# Fitting a minibinder to an acid-lined helical surface

How does a small protein hold on to a surface where aromatic and aliphatic side chains lie among carboxylates? Covering nonpolar groups is generally favorable, but stripping water from a charge has a cost unless a partner takes its place. That is the problem posed by our target, a HEAT repeat-containing protein from Flavobacteriaceae. All the structures and binding effects we discuss come from computation rather than measurement.

Here is the target: MNNLNLDNILSNRLDKDFLIQLFQEQKEVHTAAIQVALSNKQPQAWRATWILTHCTSKNDSRIIPYISNFIEKIPKQKDGQQRETIKILDKMKLNDEQEGKLFDICMSIWENLAKAPAVRYLAFKFIHKTCQKYPELSGEMSFISQDQYLETLSPGIQKNVKKIIKTGK

And here is our starting minibinder, 80 residues long: MQQGKIDRIVELVRQLAKGPGEEEFQKISREANKVLEEIKGDKEALKELRKELEELLATIPERLHIVRYVSAVLIKKAKE

A model of the two together, with the target as the first chain:
């Protein structure tokens, strides 16, 4: 396995910049990190996802074969990892099946008032972007814009969400 | 002439609204797209399909987000 040291590295708290550089410079390590991110091993899966967020390029060819796997894992992840997984997927072109599944997952995340404001905000932004692409989804924009969904957001996030709703941007 | 295919697409979307399991949902959704491709050169059929899907979308409950998404995709494809 190419990641003999990877499992140990990701189970310990290490220098962020060192890990990002390591993953950017070594293609095999980047690919191995994808497998760890998709695994059930914690904290390694969460940490691998966070590092991938920082070293994955727009429409990254290394991520493309795993897009559906990342989407399917989101409902099983805790808020922090969900947030980072959505960030990775936001960099990728999605086909209609992938976009539809992520759209539905993001709706569920946004509707769950107990989830952290940061992951709910990323879900909101993905929903909004999708609704801009498909004007027929104006009902979904109205639904997510209801006051009950905004009330539990942190002040900064609430301000940003209200601005998006008010301006349509 | 193409009304049979239009009716088929609309019926497939109605089936999605009944809440099939994930695998069946994707099968039905792919079939709807396949039938749309069969009429894609027919401007009159695409106009009628768009009209019927827009009418159907208005009746789909808001909580059925993925069904509404699939409907929106089909409507956009019918415009193109």
């Amino acid at each position: 396995m190419n990641n003999l040291n990877l499992d140990n590295i990701l189970s310990n708290r290490l220098d962020k910049d060192f890990l990002i550089q390591l993953f950017q410079e070594q293609k095999e390590v980047h690919t191995a990190a994808i497998q760890v991110a998709l695994s059930n091993k914690q904290p390694q899966a969460w940490r691998a996802t966070w590092i991938l967020t920082h070293c994955t390029s727009k429409n990254d060819s290394r991520i493309i074969p795993y897009i559906s796997n990342f989407i399917e894992k989101i409902p099983k992840q805790k808020d922090g990892q969900q947030r980072e997984t959505i960030k990775i997927l936001d960099k990728m072109k999605l086909n209609d099946e992938q976009e539809g599944k992520l759209f539905d997952i993001c709706m569920s995340i946004w509707e769950n008032l107990a989830k952290a404001p940061a992951v709910r905000y990323l879900a909101f932004k993905f929903i909004h972007k999708t609704c801009q692409k498909y004007p027929e989804l104006s009902g979904e924009m109205s639904f997510i814009s209801q006051d009950q969904y905004l009330e539990t957001l942190s002040p900064g996030i609430q301000k940003n969400v209200k601005k998006i709703i008010k301006t349509g941007k | 002439m193409q009304q049979g295919k239009i009716d088929r697409i609309v019926e497939l979307v109605r089936q999605l609204a009944k809440g099939p399991g994930e695998e069946e949902f994707q099968k039905i959704s792919r079939e709807a797209n396949k039938v749309l491709e069969e009429i894609k050169g027919d401007k009159e059929a695409l106009k009628e399909l768009r009209k019927e899907l827009e009418e159907l979308l208005a009746t789909i409950p808001e909580r059925l987000h993925i069904v509404r998404y699939v409907s929106a995709v089909l409507i956009k494809k019918a415009k193109e």

The binder lays its fourth helix across the site, flanked by contacts from helices 2 and 3. We compare each mutant with the template, meaning the best design up to that point.

## p.Asn33His and p.Lys43Pro

We begin with p.Asn33His in helix 2 and p.Lys43Pro in helix 3, where neither original residue keeps steady contact with the target. Of the two designs, template and mutant, neither is predicted to be the better binder. The new side chains also find no lasting partner, which probably explains the tie. We keep the starting design.

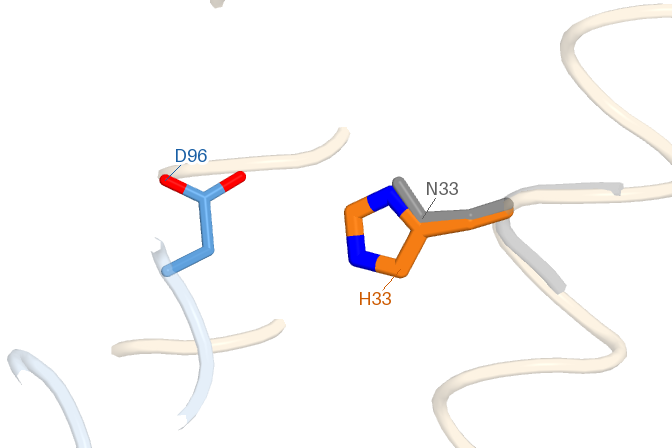
The p.Asn33His site with target Asp96, showing the old side chain in gray, the new one in orange and the target in blue. The close-ups each come from a single predicted structure, whose polar contacts are dashed; the text counts only contacts that most of the models share.

## p.Glu62Ile

The mutation p.Glu62Ile changes a loop residue that only grazes target Gly139, Glu140 and Phe143. With it, the binder is expected to bind more tightly. Isoleucine settles against those same residues, and neighboring binder Arg63 gains a salt bridge to target Glu111. A nonpolar group plausibly suits the phenylalanine while removing an acid from beside another acid. This mutant becomes the template.

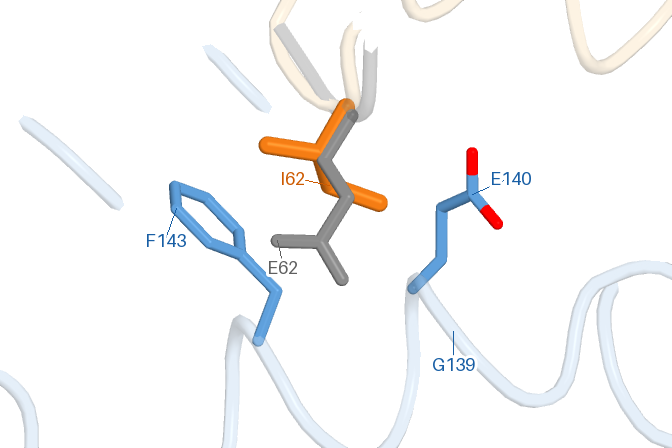
The p.Glu62Ile site with target Gly139, Glu140 and Phe143.

## p.Glu22Lys and p.Arg68Ala

Now we combine p.Glu22Lys and p.Arg68Ala. In helix 2, Glu22 pairs with target Lys101 but sits near target Glu72; in helix 4, Arg68 lies against target Glu140 and forms a salt bridge with it. The modeled complex suggests that the pair greatly loosens binding. Lys22 now pairs with target Glu72, and binder Phe25 meets target Glu97 and Lys101, but Ala68 scarcely reaches the surface. Uncovering Glu140 may be costly, though we cannot separate the mutations. Neither is kept.

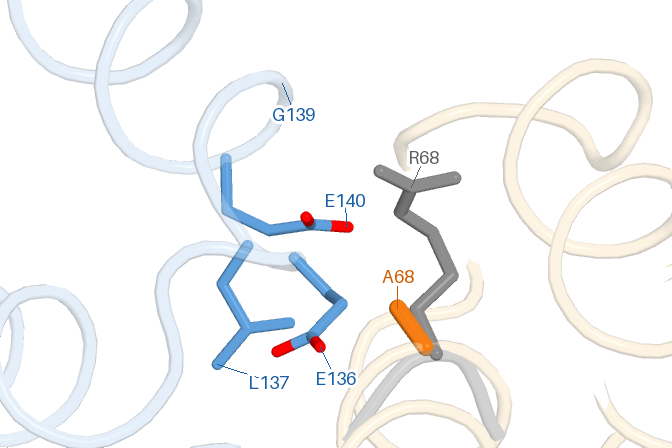
The p.Arg68Ala site with target Glu136, Leu137, Gly139 and Glu140.

## p.Gln26Leu and p.Val70Gln

Next come p.Gln26Leu, at a helix 2 residue touching target Glu97 and Lys101, and p.Val70Gln, at a helix 4 residue with no steady partner. Between template and mutant, the better predicted binder is the mutant. Leu26 touches only Glu97, Gln70 stays unengaged, and binder His65 gains a hydrogen bond to target Glu140. These contacts do not clearly explain the gain or say which mutation supplies it. Both join the template.

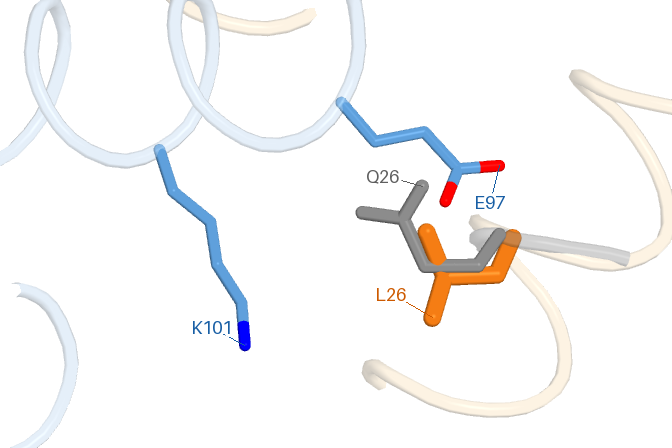
The p.Gln26Leu site with target Glu97 and Lys101.

## p.Tyr69Leu

Consider p.Tyr69Leu in helix 4. The tyrosine rests against target Glu99, Gly100, Phe103, Thr130 and Tyr134, and hydrogen-bonds to Glu99 and the backbone of Asp96. With leucine, the binder is expected to bind far less tightly. Only Phe103 and Tyr134 remain in contact, and binder His65 loses its bond to target Glu140. Leucine is hydrophobic, but it apparently cannot replace the ring's reach or its hydroxyl. Tyrosine stays.

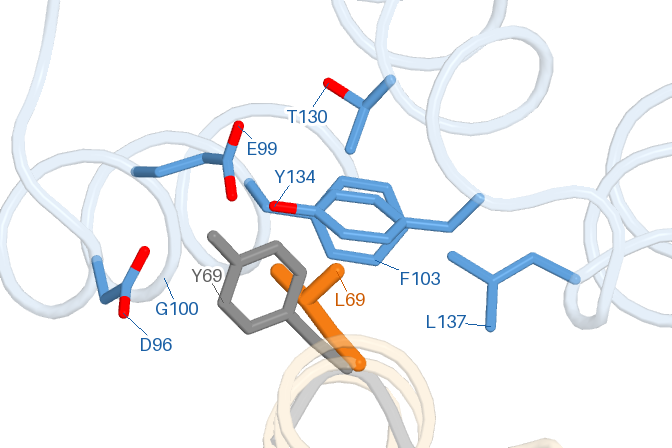
The p.Tyr69Leu site with target Asp96, Glu99, Phe103, Thr130 and Tyr134.

## p.His65Tyr

One helical turn earlier, p.His65Tyr replaces a ring that touches target Phe103, Met107 and Phe143 and hydrogen-bonds to Glu111 and Glu140. The modeled complex suggests essentially no change in binding. Tyrosine keeps that packing and the Glu111 bond, gives up the Glu140 bond and reaches target Asp104. Binder Lys76 also bonds to the backbone of target Lys133. Either polar ring seems to serve, and the template stands.

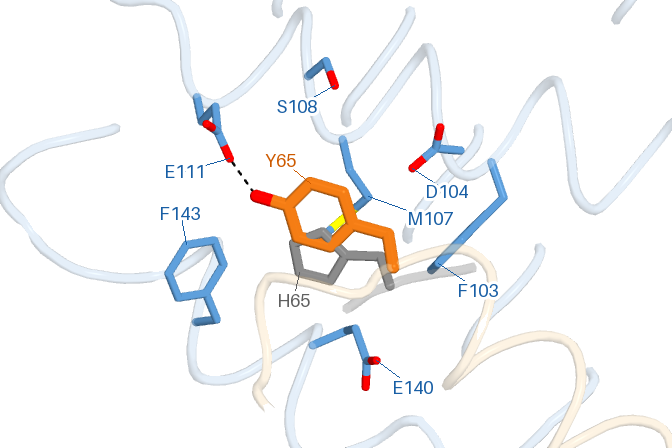
The p.His65Tyr site with target Phe103, Asp104, Met107, Glu111 and Phe143.

## p.Arg30Val

Back in helix 2, p.Arg30Val replaces an arginine that forms a salt bridge with target Glu97. Of the two designs, the template is predicted to bind better. Valine makes no steady contact, while binder His65 loses its bond to target Glu140 and binder Val73 leaves target Asp96. A short, neutral side chain probably lacks the length and charge to engage Glu97. We retain arginine.

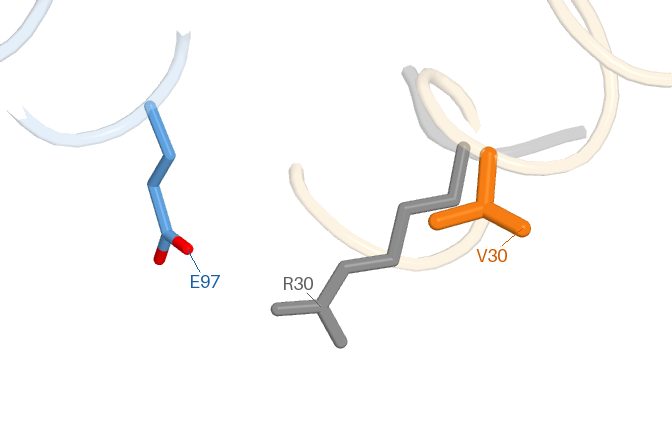
The p.Arg30Val site with target Glu97.

## p.Ala72Leu

With p.Ala72Leu, we change a helix 4 residue whose methyl group sits against target Tyr134 and Leu137. This mutant is expected to bind much less tightly. It cannot be placed reliably on the target, so we have no new contacts to interpret. The likely reason is crowding: where a helix approaches this closely, a larger side chain can push it away. Alanine remains.

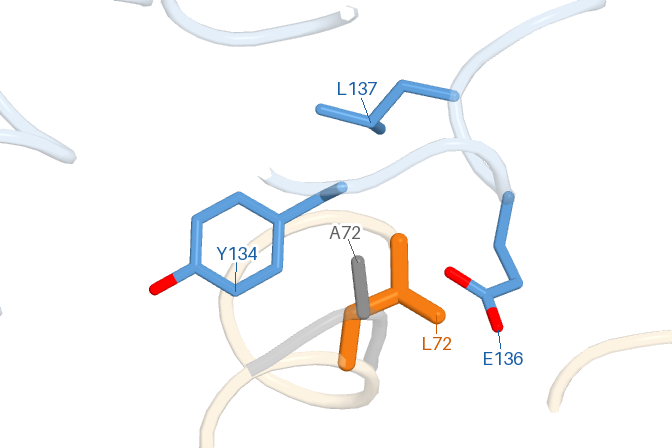
The p.Ala72Leu site with target Tyr134, Glu136 and Leu137.

## p.Ile62Leu

In the loop, p.Ile62Leu shifts the branch point of the side chain covering target Gly139, Glu140 and Phe143. The model suggests that binding is about unchanged. Leucine covers the same patch, although binder Arg63 loses its salt bridge to target Glu111, and both it and binder His65 leave Phe143. Nonpolar coverage seems to matter more than exact shape or that salt bridge. The template keeps isoleucine.

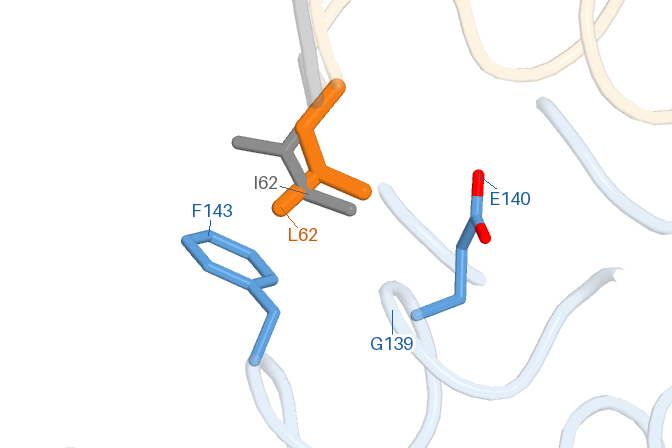
The p.Ile62Leu site with target Gly139, Glu140 and Phe143.

## p.Tyr69Asp

The mutation p.Tyr69Asp puts a carboxylate where the binder's ring lies among target Glu99, Phe103 and Tyr134. Of template and mutant, the better predicted binder is the template, by a wide margin. No dependable arrangement of the complex emerges. Aspartate presumably forfeits the ring's packing and brings negative charge toward target Asp96 and Glu99. We set it aside.

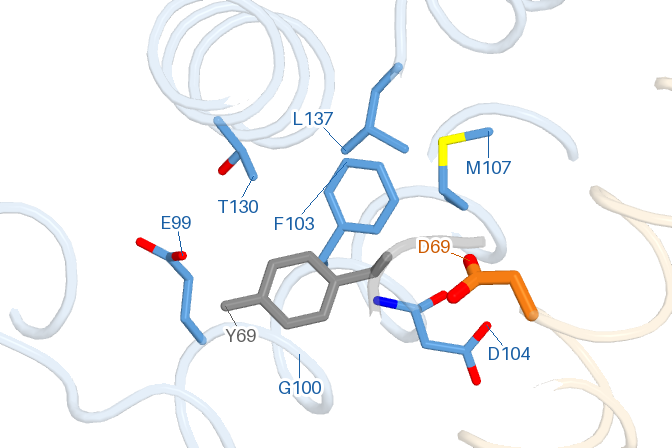
The p.Tyr69Asp mutant laid onto the earlier design's pose, with target Glu99, Gly100, Phe103, Asp104 and Thr130.

## p.Arg68Ser

Here p.Arg68Ser alone replaces the arginine that lies along target Glu140 and pairs with its charge. With serine, the binder is expected to bind far less tightly, and its position on the target becomes uncertain. Serine may be too small to cover Glu140, but this mutant changes size and charge together. The template is unchanged.

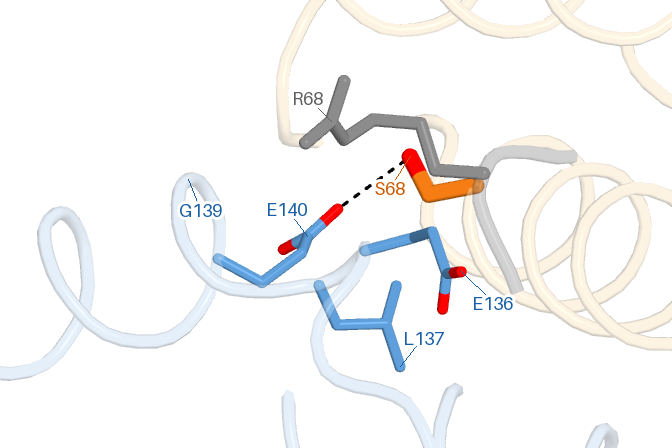
The p.Arg68Ser site with target Glu136, Leu137, Gly139 and Glu140.

## p.Glu22Ala and p.Arg68Tyr

Together, p.Glu22Ala and p.Arg68Tyr replace the salt-bridge partners of target Lys101 and Glu140, respectively. Modeling suggests that they loosen binding sharply, and it yields no trustworthy placement. The bulky tyrosine may fit poorly, the lost Lys101 pairing may matter, or both. We carry neither forward.

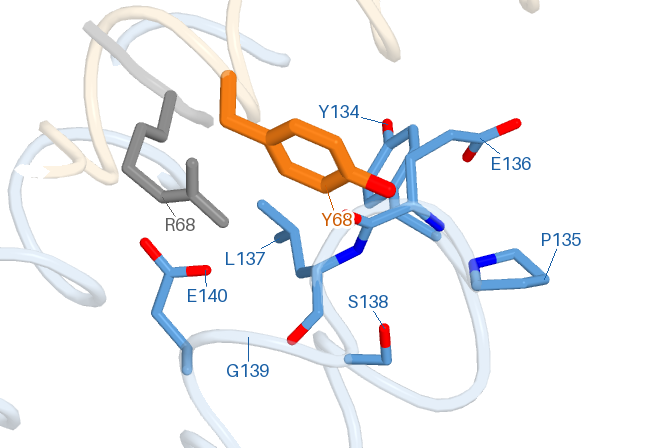
The mutant carrying p.Arg68Tyr laid onto the earlier design's pose, with target Tyr134 through Glu140.

## p.Arg68His

Now p.Arg68His substitutes a compact, mostly neutral ring for the arginine paired with target Glu140. Of template and mutant, neither comes out as the better predicted binder. Histidine still rests against Glu140, without a salt bridge. Elsewhere, binder Arg63 gains a hydrogen bond to target Tyr149, and binder Leu57 leaves target Glu136. We can infer that well-fitted packing here may suffice without a full positive charge. Arginine stays in the template.

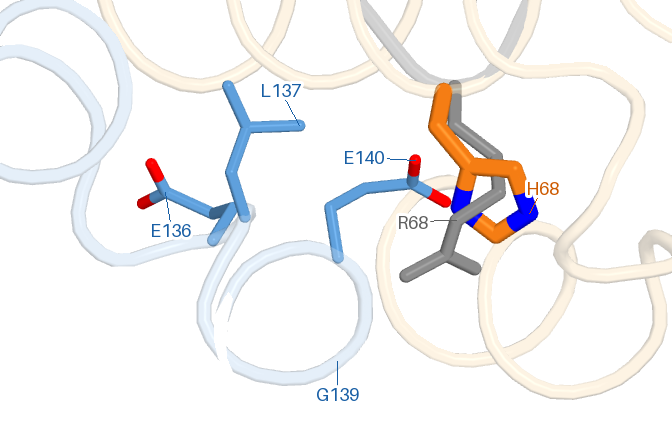
The p.Arg68His site with target Glu136, Leu137, Gly139 and Glu140.

## p.Ile66Arg

Early in helix 4, p.Ile66Arg changes a residue touching target Gly100 and Asp104. With arginine, the binder is expected to bind more tightly. Arg66 lies against target Lys101 and Asp104. Binder Glu22 and Arg30 add packing on target Lys101 and Glu97, while binder Tyr69 loses its bond to the target's Asp96 backbone. A long cationic side chain plausibly suits this acidic neighborhood, although no new salt bridge appears. This is our new template.

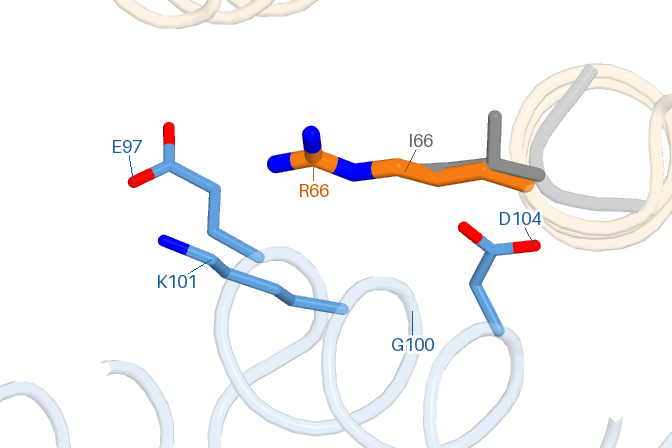
The p.Ile66Arg site with target Glu97, Gly100, Lys101 and Asp104.

## p.Arg30Thr and p.Arg68Ser

The mutations p.Arg30Thr and p.Arg68Ser put small hydroxyl side chains in place of the arginines paired with target Glu97 and Glu140. The modeled complex suggests much looser binding. Thr30 has no steady partner, Ser68 hydrogen-bonds to Glu140, and binder Tyr69 loses contact with target Phe103. Given the single mutants at these positions, both changes may contribute, and a hydrogen bond seems a poor substitute for packing. Both arginines remain.

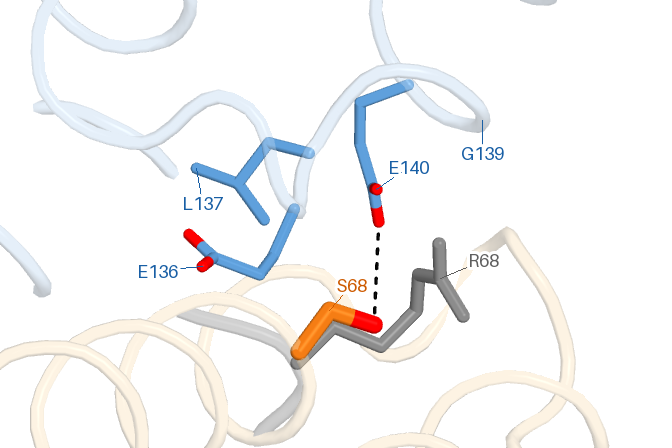
The p.Arg68Ser site in the double mutant, with target Glu136, Leu137, Gly139 and Glu140.

## p.Arg68Val and p.Ile75Tyr

Along helix 4, p.Arg68Val and p.Ile75Tyr alter residues touching target Glu140 and Glu136, respectively. Between the two designs, the better predicted binder is the template. Each new side chain touches its predecessor's partner, but the salt bridge is gone and binder His65 no longer rests against Glu140. Valine's short reach or low helix preference could be responsible, as could the tyrosine. Neither is adopted.

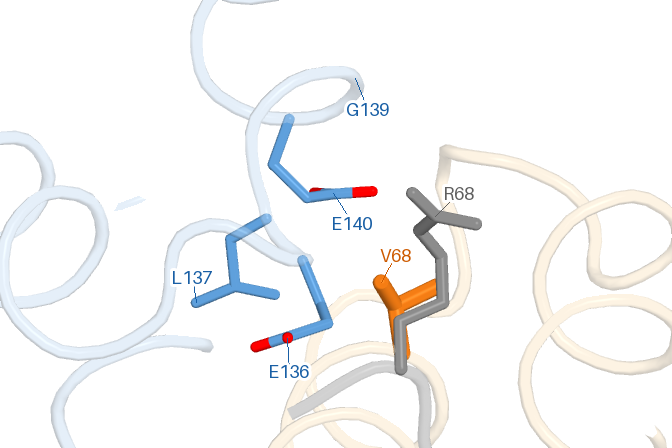
The p.Arg68Val site with target Glu136, Leu137, Gly139 and Glu140.

## p.Lys76Gln

Toward the end of helix 4, p.Lys76Gln replaces a lysine leaning on target Tyr134. With glutamine, the binder is expected to bind about as tightly. The contact persists, suggesting that it relies on the side chain's methylene groups more than its charge. We keep lysine.

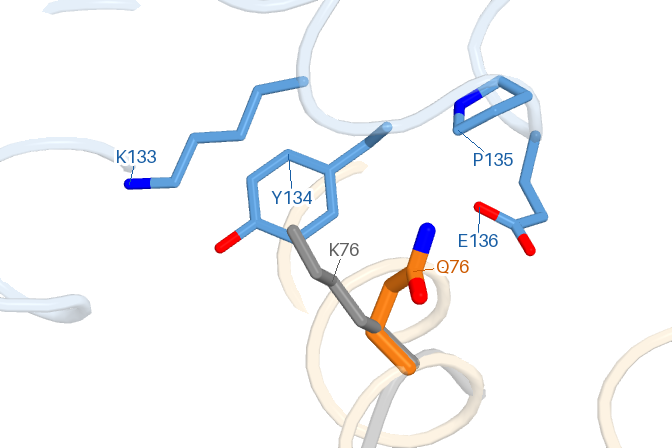
The p.Lys76Gln site with target Lys133, Tyr134, Pro135 and Glu136.

## p.His65Tyr alongside Arg66

We meet p.His65Tyr again, now with Arg66 next door. The histidine touches target Phe103, Met107, Glu140 and Phe143, and hydrogen-bonds to Glu111 and Glu140. The modeled complex suggests no appreciable change in binding. Tyrosine trades Glu140 for Asp104 and preserves the rest, apparently an even exchange. Histidine stays.

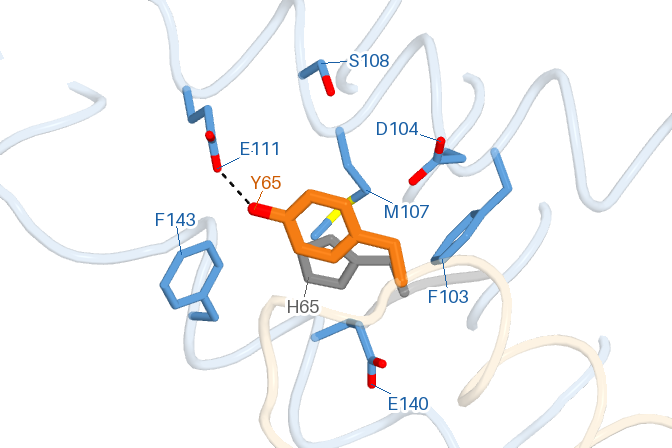
The p.His65Tyr site with target Phe103, Asp104, Met107, Glu111, Glu140 and Phe143.

## The design with p.Gln26Leu, p.Glu62Ile, p.Ile66Arg and p.Val70Gln

The best design in the series carries these four mutations. It is predicted to bind far better than the start, and its interface is modeled with confidence.

Its sequence is: MQQGKIDRIVELVRQLAKGPGEEEFLKISREANKVLEEIKGDKEALKELRKELEELLATIPIRLHRVRYQSAVLIKKAKE

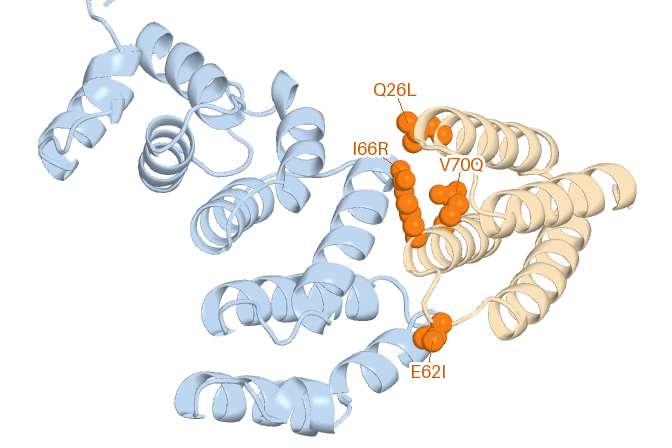
The whole final complex, with the target pale blue, the binder pale orange and the side chains that differ from the start as orange spheres.

So what does this target want? The predictions favor an interface carried by binder helix 4. Tyr69 spans the surface around target Phe103 and Tyr134 while bonding to Glu99, and a small Ala72 sits close against target Tyr134 and Leu137. Binder position 68 favors arginine or histidine against target Glu140, and position 65 accepts histidine or tyrosine, rings that can both pack and bond to target Glu111.

Around that core, the predictions favor isoleucine or leucine at binder position 62 beside target Phe143, and arginines at 30 and 66 facing target Glu97 and Asp104. Binder Leu26 and Gln70 are supported only as a pair, while positions 33, 43 and 76 tolerate the substitutions tried.

They disfavor leucine or aspartate at 69, leucine's bulk at 72, serine at 68 and valine at 30. In these models, hydrophobicity helps where it fits a nonpolar patch, and the surrounding acids are best met by side chains that reach them and lie against them.